# Reshaping a nanobody interface on the ribonuclease VapC

The starting design is a nanobody that sits against the ribonuclease VapC from Acidobacteriota, using all three CDRs and part of its framework. Every structure and outcome here reflects how a prediction model sees the interface, and none comes from a laboratory measurement.

Target sequence: MKRAYFDASAIAKLIREEPESLALVEFLEDPMEAVTSGLSEVEVPRALRRYGIEAGDVAEALRGFVVVSIDADIRARASALEPPAMRSLDALHLATAMAIGTDGLQIVTYDDRLAAAARAHGLVVAQPGKVPA

Starting nanobody: QVQLVESGGGLVQAGGSLRLSCAASGSNLNSIISGWYRQAPGKQRELVATILIKDSPLYADSVKGRFTISRDNAKNTVYLQMNSLKPEDTAVYYCRHLRKETYGNAVYWGQGTQVTVSS

Structure prediction before any mutation:
Amino acid sequence: MKRAYFDASAIAKLIREEPESLALVEFLEDPMEAVTSGLSEVEVPRALRRYGIEAGDVAEALRGFVVVSIDADIRARASALEPPAMRSLDALHLATAMAIGTDGLQIVTYDDRLAAAARAHGLVVAQPGKVPA
Amino acid sequence: QVQLVESGGGLVQAGGSLRLSCAASGSNLNSIISGWYRQAPGKQRELVATILIKDSPLYADSVKGRFTISRDNAKNTVYLQMNSLKPEDTAVYYCRHLRKETYGNAVYWGQGTQVTVSS
Repeated sequence: MKRAYFDASAIAKLIREEPESLALVEFLEDPMEAVTSGLSEVEVPRALRRYGIEAGDVAEALRGFVVVSIDADIRARASALEPPAMRSLDALHLATAMAIGTDGLQIVTYDDRLAAAARAHGLVVAQPGKVPA
Repeated sequence: QVQLVESGGGLVQAGGSLRLSCAASGSNLNSIISGWYRQAPGKQRELVATILIKDSPLYADSVKGRFTISRDNAKNTVYLQMNSLKPEDTAVYYCRHLRKETYGNAVYWGQGTQVTVSS
């Protein structure tokens, strides 16, 4: 079974219409284990609040994901990730993705910094529907 | 297990309308994303319309303005209202649900309903 790690930028596109939402839905045509961090339980509601999307609606969306807690191992991994300039939330997302095992894993994110960091660490990034700059 | 049953297809003249229904059998279908796909003879299956978690609809450009997707959670049913039908809309229409399972997500497909639009 395929596995994919989604950050908040990707999950939000499954809740509210954005230019990439249609392609992201098509990406989910095949069954997969969809994984995210406990950070998304904070980031997604905050990002969508101004659009009138309630926290309960976001919580329902996240039930479709395996939500991984930020435990001591993940915190230690995130604190050590190169480069030192990486933002802490990006480090936590990346550390979580690496902790669940990278074999056959795709990182689904539309955040350019997280995408670049993931690629620099040898991870496969998917950005369905994103038009190259 | 969950079964999806499409209905409402048929033969219609160009400019006409049809309303497709997709009902889930059994208990509540905890669908995250629901949608309609179509496949014409000799062509790849394509997404027609989908409804996101907050009932936000998305449409393929070819049907935008003519088709309307909706959902009735009380009836566990997803609808596709198809207006101003064209011969190019002729296809087998399939409903699809992305559903939460205990160990991740599962995708369910209906068996399809034929829509034929004559000129």

Numbering runs sequentially along each chain, with no antibody scheme. Binder I33, L47, T50 and L58 cover the target helix carrying S21, L22, V25 and E26, while binder Y37 hydrogen-bonds to target E29. CDR2 also reaches target L14, D57 and A61, and CDR3 lies across the target loops around P31 and G64. Each round starts from the parent sequence, the best design so far.

## Round 1: L52W

Binder L52, in CDR2, rests against target L14. With tryptophan here, computed binding goes down, and the parent sequence stays. No reliable pose emerges, so we can only infer that the indole is too bulky for the space leucine fills.

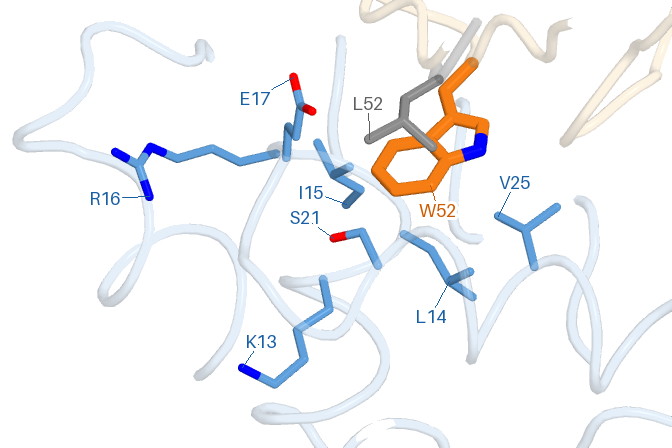
L52W near target L14, I15 and R16, with the old side chain in gray, the new one in orange and target residues in blue. Dashes in these pictures mark polar contacts in a single prediction; the text goes by what most predictions agree on, which may be fewer bonds.

## Round 2: I32D/L52R/I53Q

These swaps put charged or polar groups on three aliphatic binder positions that touch target G64, L14 and A61, respectively. Predicted affinity falls, and the set is dropped. The model cannot place the nanobody with confidence. Lost hydrophobic packing is a plausible cause, though no single swap can be blamed.

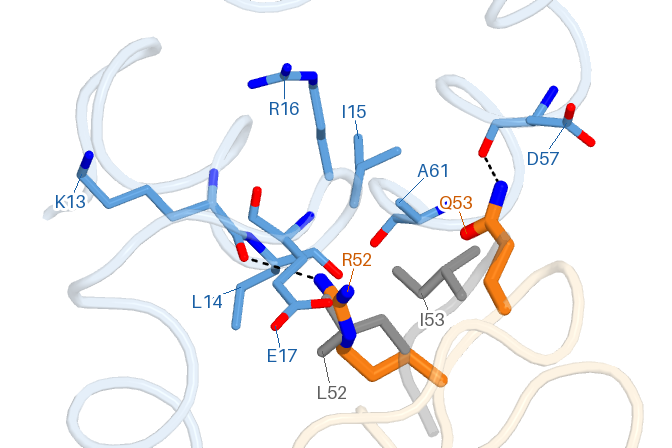
L52R and I53Q beside target L14, I15, D57 and A61.

## Round 3: Y59F

Binder Y59 only grazes target L22, and the swap removes its hydroxyl. Computed binding is about level, so the parent sequence keeps tyrosine. Phenylalanine brushes L22 just as lightly, suggesting that the hydroxyl contributes little to the interface.

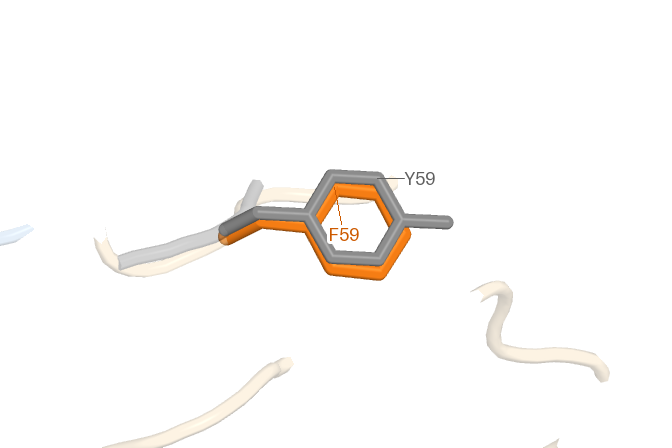
Y59F, with no target residue near enough to draw.

## Round 4: Y103T

Binder Y103, in CDR3, has no stable contact with the target. Threonine is predicted to boost binding and enters the parent sequence.

T103 merely skims target M1, which hardly explains the gain. Elsewhere, binder R96 gains a salt bridge with target E29 and the binder S31 backbone hydrogen-bonds to target E60, while binder I32, T50 and K100 lose some packing. The smaller residue may help indirectly, by letting the loops settle differently.

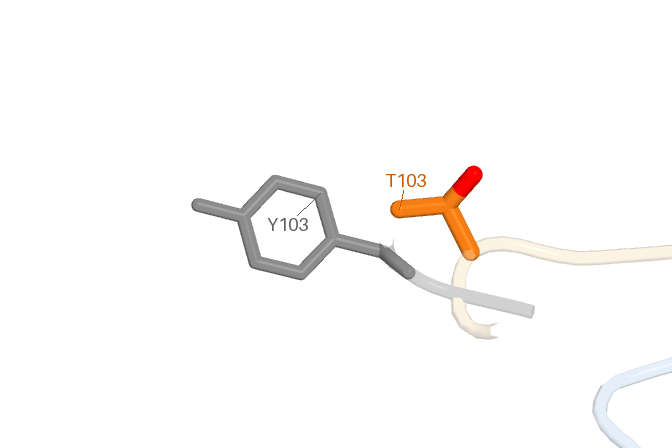
Y103T, with no target residue within drawing range.

## Round 5: S31D/L52K/S56R/L98W

Binder S31 hydrogen-bonds to target E60, and binder L52 lies against target L14, I15 and R16. Binder S56 skims target I15 through E17, while binder L98 contacts target L28. Predicted affinity falls steeply, and none of the swaps is kept.

There is no trustworthy pose to inspect. An aspartate facing a glutamate, a charge on a hydrophobic patch and an oversized ring are all suspects.

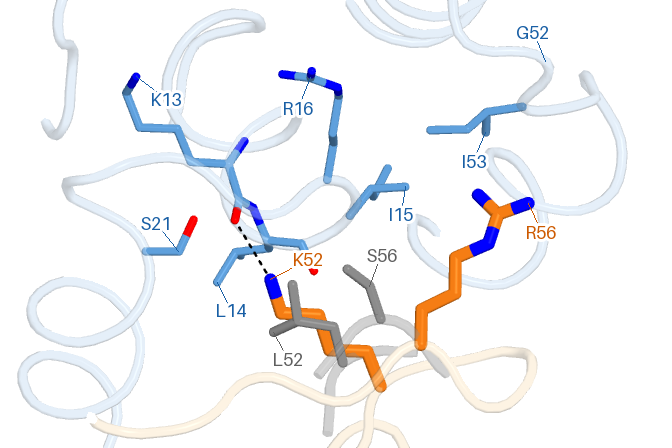
L52K and S56R near target K13, L14, I15 and R16.

## Round 6: K100R

Binder K100 lies along target G64 and F65. With arginine, computed binding goes up, and the swap is carried forward.

R100 still covers G64 and adds a hydrogen bond to the target A61 backbone, although binder T102 loses its contacts with G64. The charge is unchanged, so the likely advantage is the guanidinium group's reach and ability to donate hydrogen bonds.

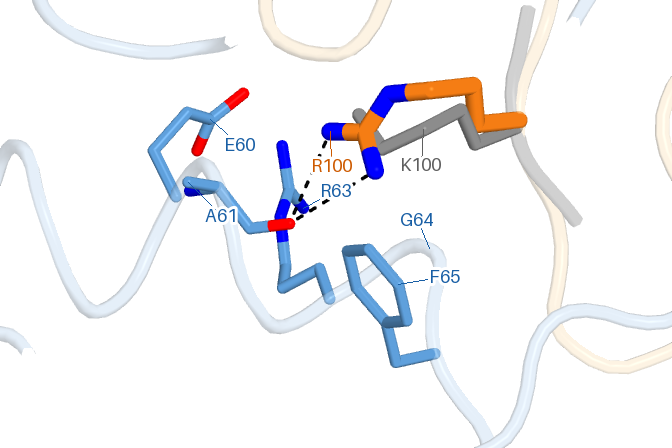
K100R beside target A61, R63, G64 and F65.

## Round 7: K54L/G104I

Binder K54 forms a salt bridge with target D57, and binder G104 lightly touches target M1, M32 and E33. The pair is predicted to diminish binding and is set aside.

L54 trades the salt bridge for packing against target I15, D57 and A61, and I104 meets target M1. Binder R96 loses its salt bridge, and binder S31 and R100 lose hydrogen bonds. Those losses may outweigh the new packing, but this round cannot separate the swaps.

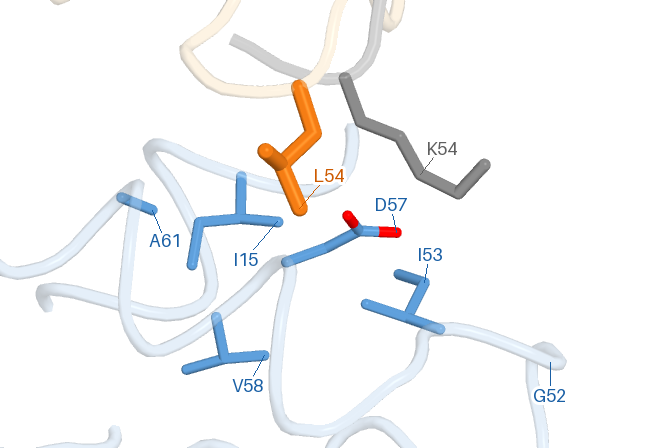
K54L among target I15, I53, D57 and A61.

## Round 8: G104I

Here binder G104, at the fringe of target M1, M32 and E33, changes alone. Predicted affinity falls, so glycine stays.

I104 packs only against M1. Binder R100 shifts its hydrogen bond from the backbone of target A61 to that of G64, and binder T102 leaves target V66. In this parent sequence, the branched side chain seems to disturb CDR3, which could also account for the previous result.

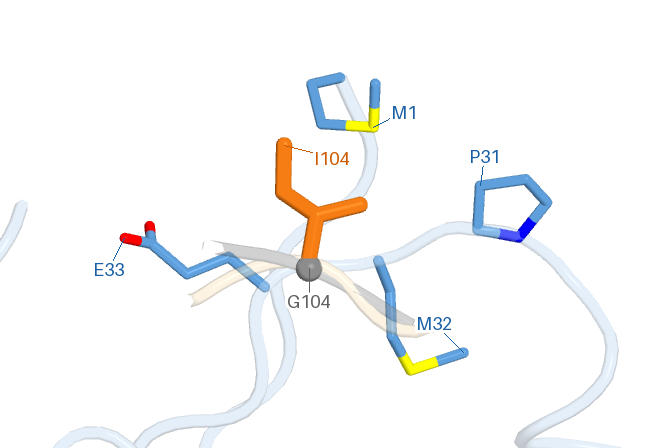
G104I near target M1, P31, M32 and E33.

## Round 9: I53L

Binder I53 sits against target E60 and A61. Leucine leaves computed binding essentially unchanged and is not adopted. L53 contacts target L14 and A61 and makes a main-chain hydrogen bond with L14, but the binder S31 backbone lets go of target E60. The gains and losses may simply cancel.

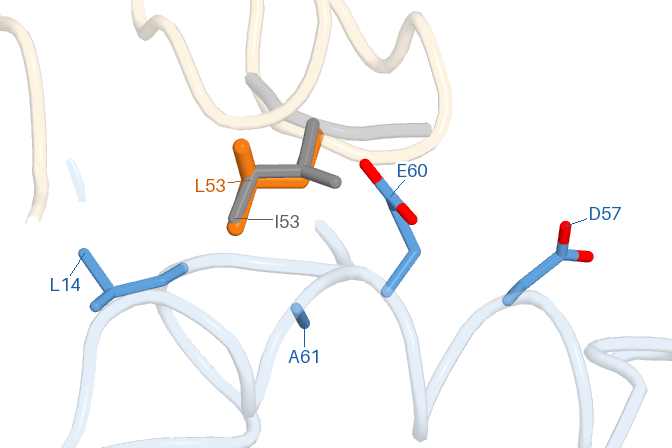
I53L with target L14, D57, E60 and A61.

## Round 10: K54L/S56E

Binder K54 pairs with target D57, while binder S56 makes only glancing contact with target I15, R16 and E17. Predicted affinity rises, and both swaps join the parent sequence.

L54 again lies against target I15, D57 and A61. E56 rests on target R16 and E17 and hydrogen-bonds to the E17 backbone, despite the nearby like charge. Binder K64 gains a salt bridge with target E17, and binder I53 bonds main chain to main chain with target L14. CDR2 appears better seated, though neither swap is tested alone.

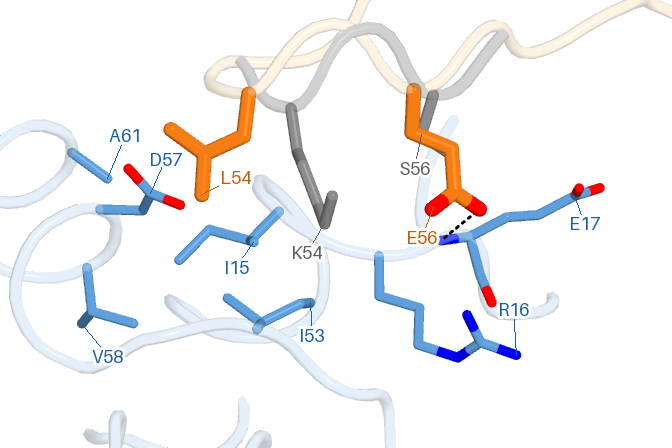
K54L and S56E beside target I15, R16, E17, D57 and A61.

## Round 11: I33V/L58T

Binder I33 touches target V25, and binder L58 spans target E17, S21 and L22. When both are shortened, computed binding goes down sharply, and the parent sequence stands. The model finds no dependable pose. The probable cost is hydrophobic coverage of the target helix, through either swap or both.

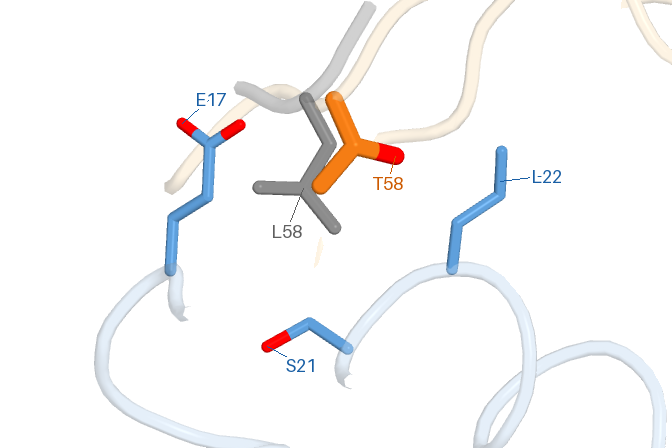
L58T next to target E17, S21 and L22.

## Round 12: L29S/S31I

In CDR1, binder L29 has no persistent target contact, and binder S31 now only brushes target E60. These swaps are predicted to diminish binding and are discarded.

Neither new side chain engages the target, so local contacts do not explain the result. The effect may be indirect, since binder K64, R100 and T102 lose their respective contacts with target E17, A61 and V66.

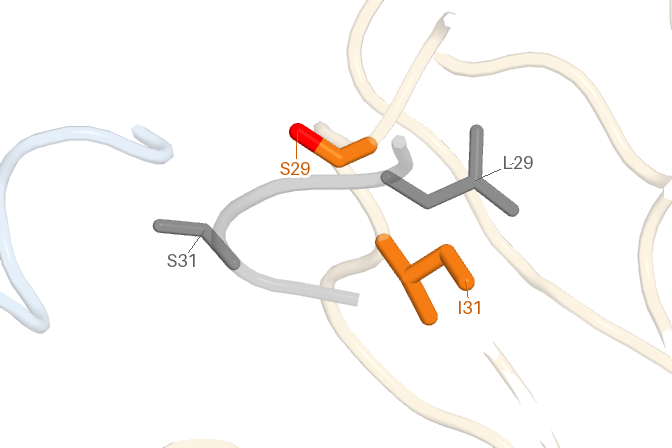
S31I and L29S, with the old binder laid onto the new pose and no target residue close enough to show.

## Round 13: S31D/R96P/R100L/T102D

Binder S31 grazes target E60, and binder R96 forms a salt bridge with target E29. Binder R100 bonds to the target A61 backbone, and binder T102 touches target V66. Predicted affinity falls a long way, and the set is rejected.

D31 gains a salt bridge with target R63, and L100 packs against target L28, G64 and F65. However, P96 has no lasting contact, D102 only skims the surface, and binder K64 loses its salt bridge. Removing both arginines' polar contacts probably hurts, and proline may also distort the base of CDR3.

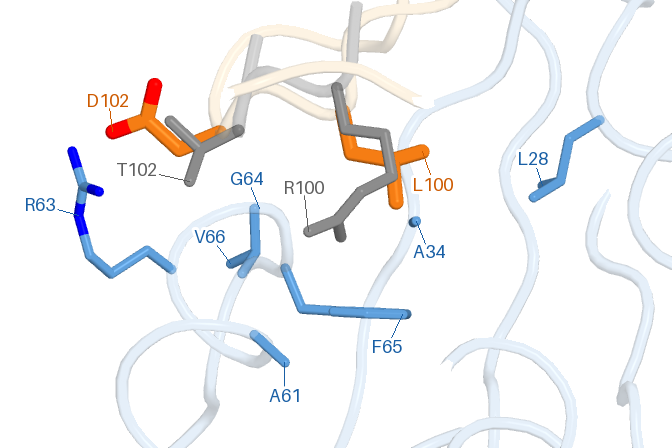
R100L and T102D near target L28, A61, G64, F65 and V66.

## Round 14: L29T/I53L/L98I/A106Y

Binder L29 and A106 have no steady partners on the target. Binder I53 engages target L14 and A61, and binder L98 touches target L28 and E29. Computed binding goes up, and all four swaps are carried forward.

L53 adds packing against target I15, Y106 reaches target M1 and P31, and I98 keeps target L28. T29 only brushes target R63, but that arginine now hydrogen-bonds to the backbones of binder S31, I32 and L53. This network and the new aromatic contact may outweigh losses at binder L47, R100 and T102. I53L alone was neutral in an earlier parent sequence, so the credit belongs to the set.

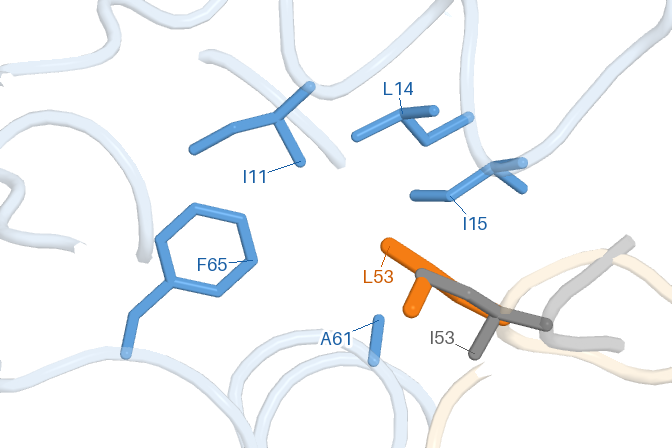
I53L among target I11, L14, I15, A61 and F65.

## Round 15: S31V/I33L/G104I

The binder S31 backbone bonds to target R63. Binder I33 lightly touches target L14, V25 and L28, as binder G104 does target M1, M32 and E33. Predicted affinity rises, and the three swaps are kept.

V31 preserves the backbone bond, and L33 remains a light contact. I104 now packs against target M1, M32 and E33, while binder Y106 gives up M1. Binder L47 and T103 gain packing, and binder R71 no longer sits close to the like charge of target R63. G104I lowered computed binding alone, so its fuller fit here probably depends on the surrounding swaps.

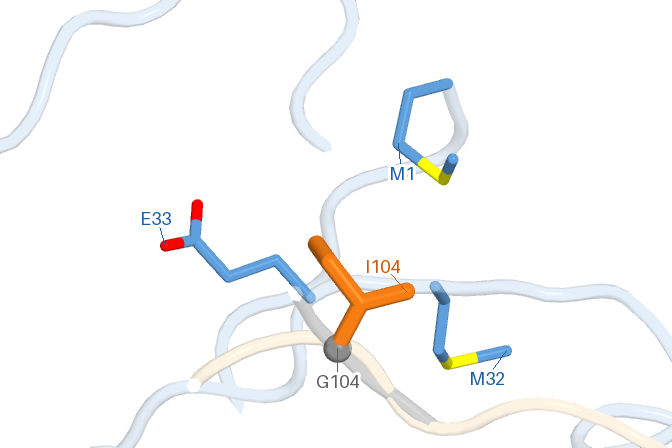
G104I against target M1, M32 and E33.

## The final design

The round 15 design is the best overall, with a confidently modelled interface and computed binding far above the start. It carries L29T/S31V/I33L/I53L/K54L/S56E/L98I/K100R/Y103T/G104I/A106Y.

Final sequence: QVQLVESGGGLVQAGGSLRLSCAASGSNTNVILSGWYRQAPGKQRELVATILLLDEPLYADSVKGRFTISRDNAKNTVYLQMNSLKPEDTAVYYCRHIRRETTINYVYWGQGTQVTVSS

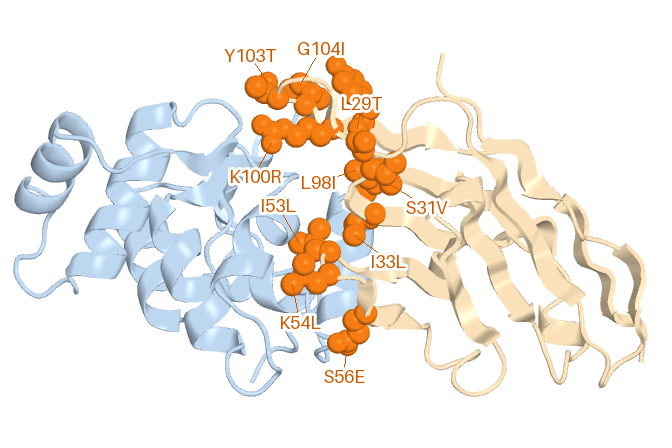
The whole final complex, with the target in pale blue, the binder in pale orange and side chains that differ from the start as orange spheres.

## What this target wants from a binder

The predictions favor medium-sized aliphatic side chains at the center. Leucines at binder 52, 53 and 54 cover the patch around target L14, I15 and A61, while binder L47, T50 and L58 cover the helix bearing target L22 and V25.

Around that core, they favor polar anchors. Binder Y37 and R96 hold target E29, binder E56 and K64 engage target E17, and binder R100 and N105 bond to exposed target backbone around G64. Target R63 bonds to the binder's main chain at 31, 32 and 53. At the CDR3 edge, threonine is preferred to tyrosine at binder 103, while binder I104 and Y106 add packing that is supported only in combination with other swaps.

The predictions argue against tryptophan at binder 52. From combined swaps, and so with less certainty, they also argue against a positive charge there, shortening binder 33 and 58 together, and giving up the arginines at binder 96 and 100.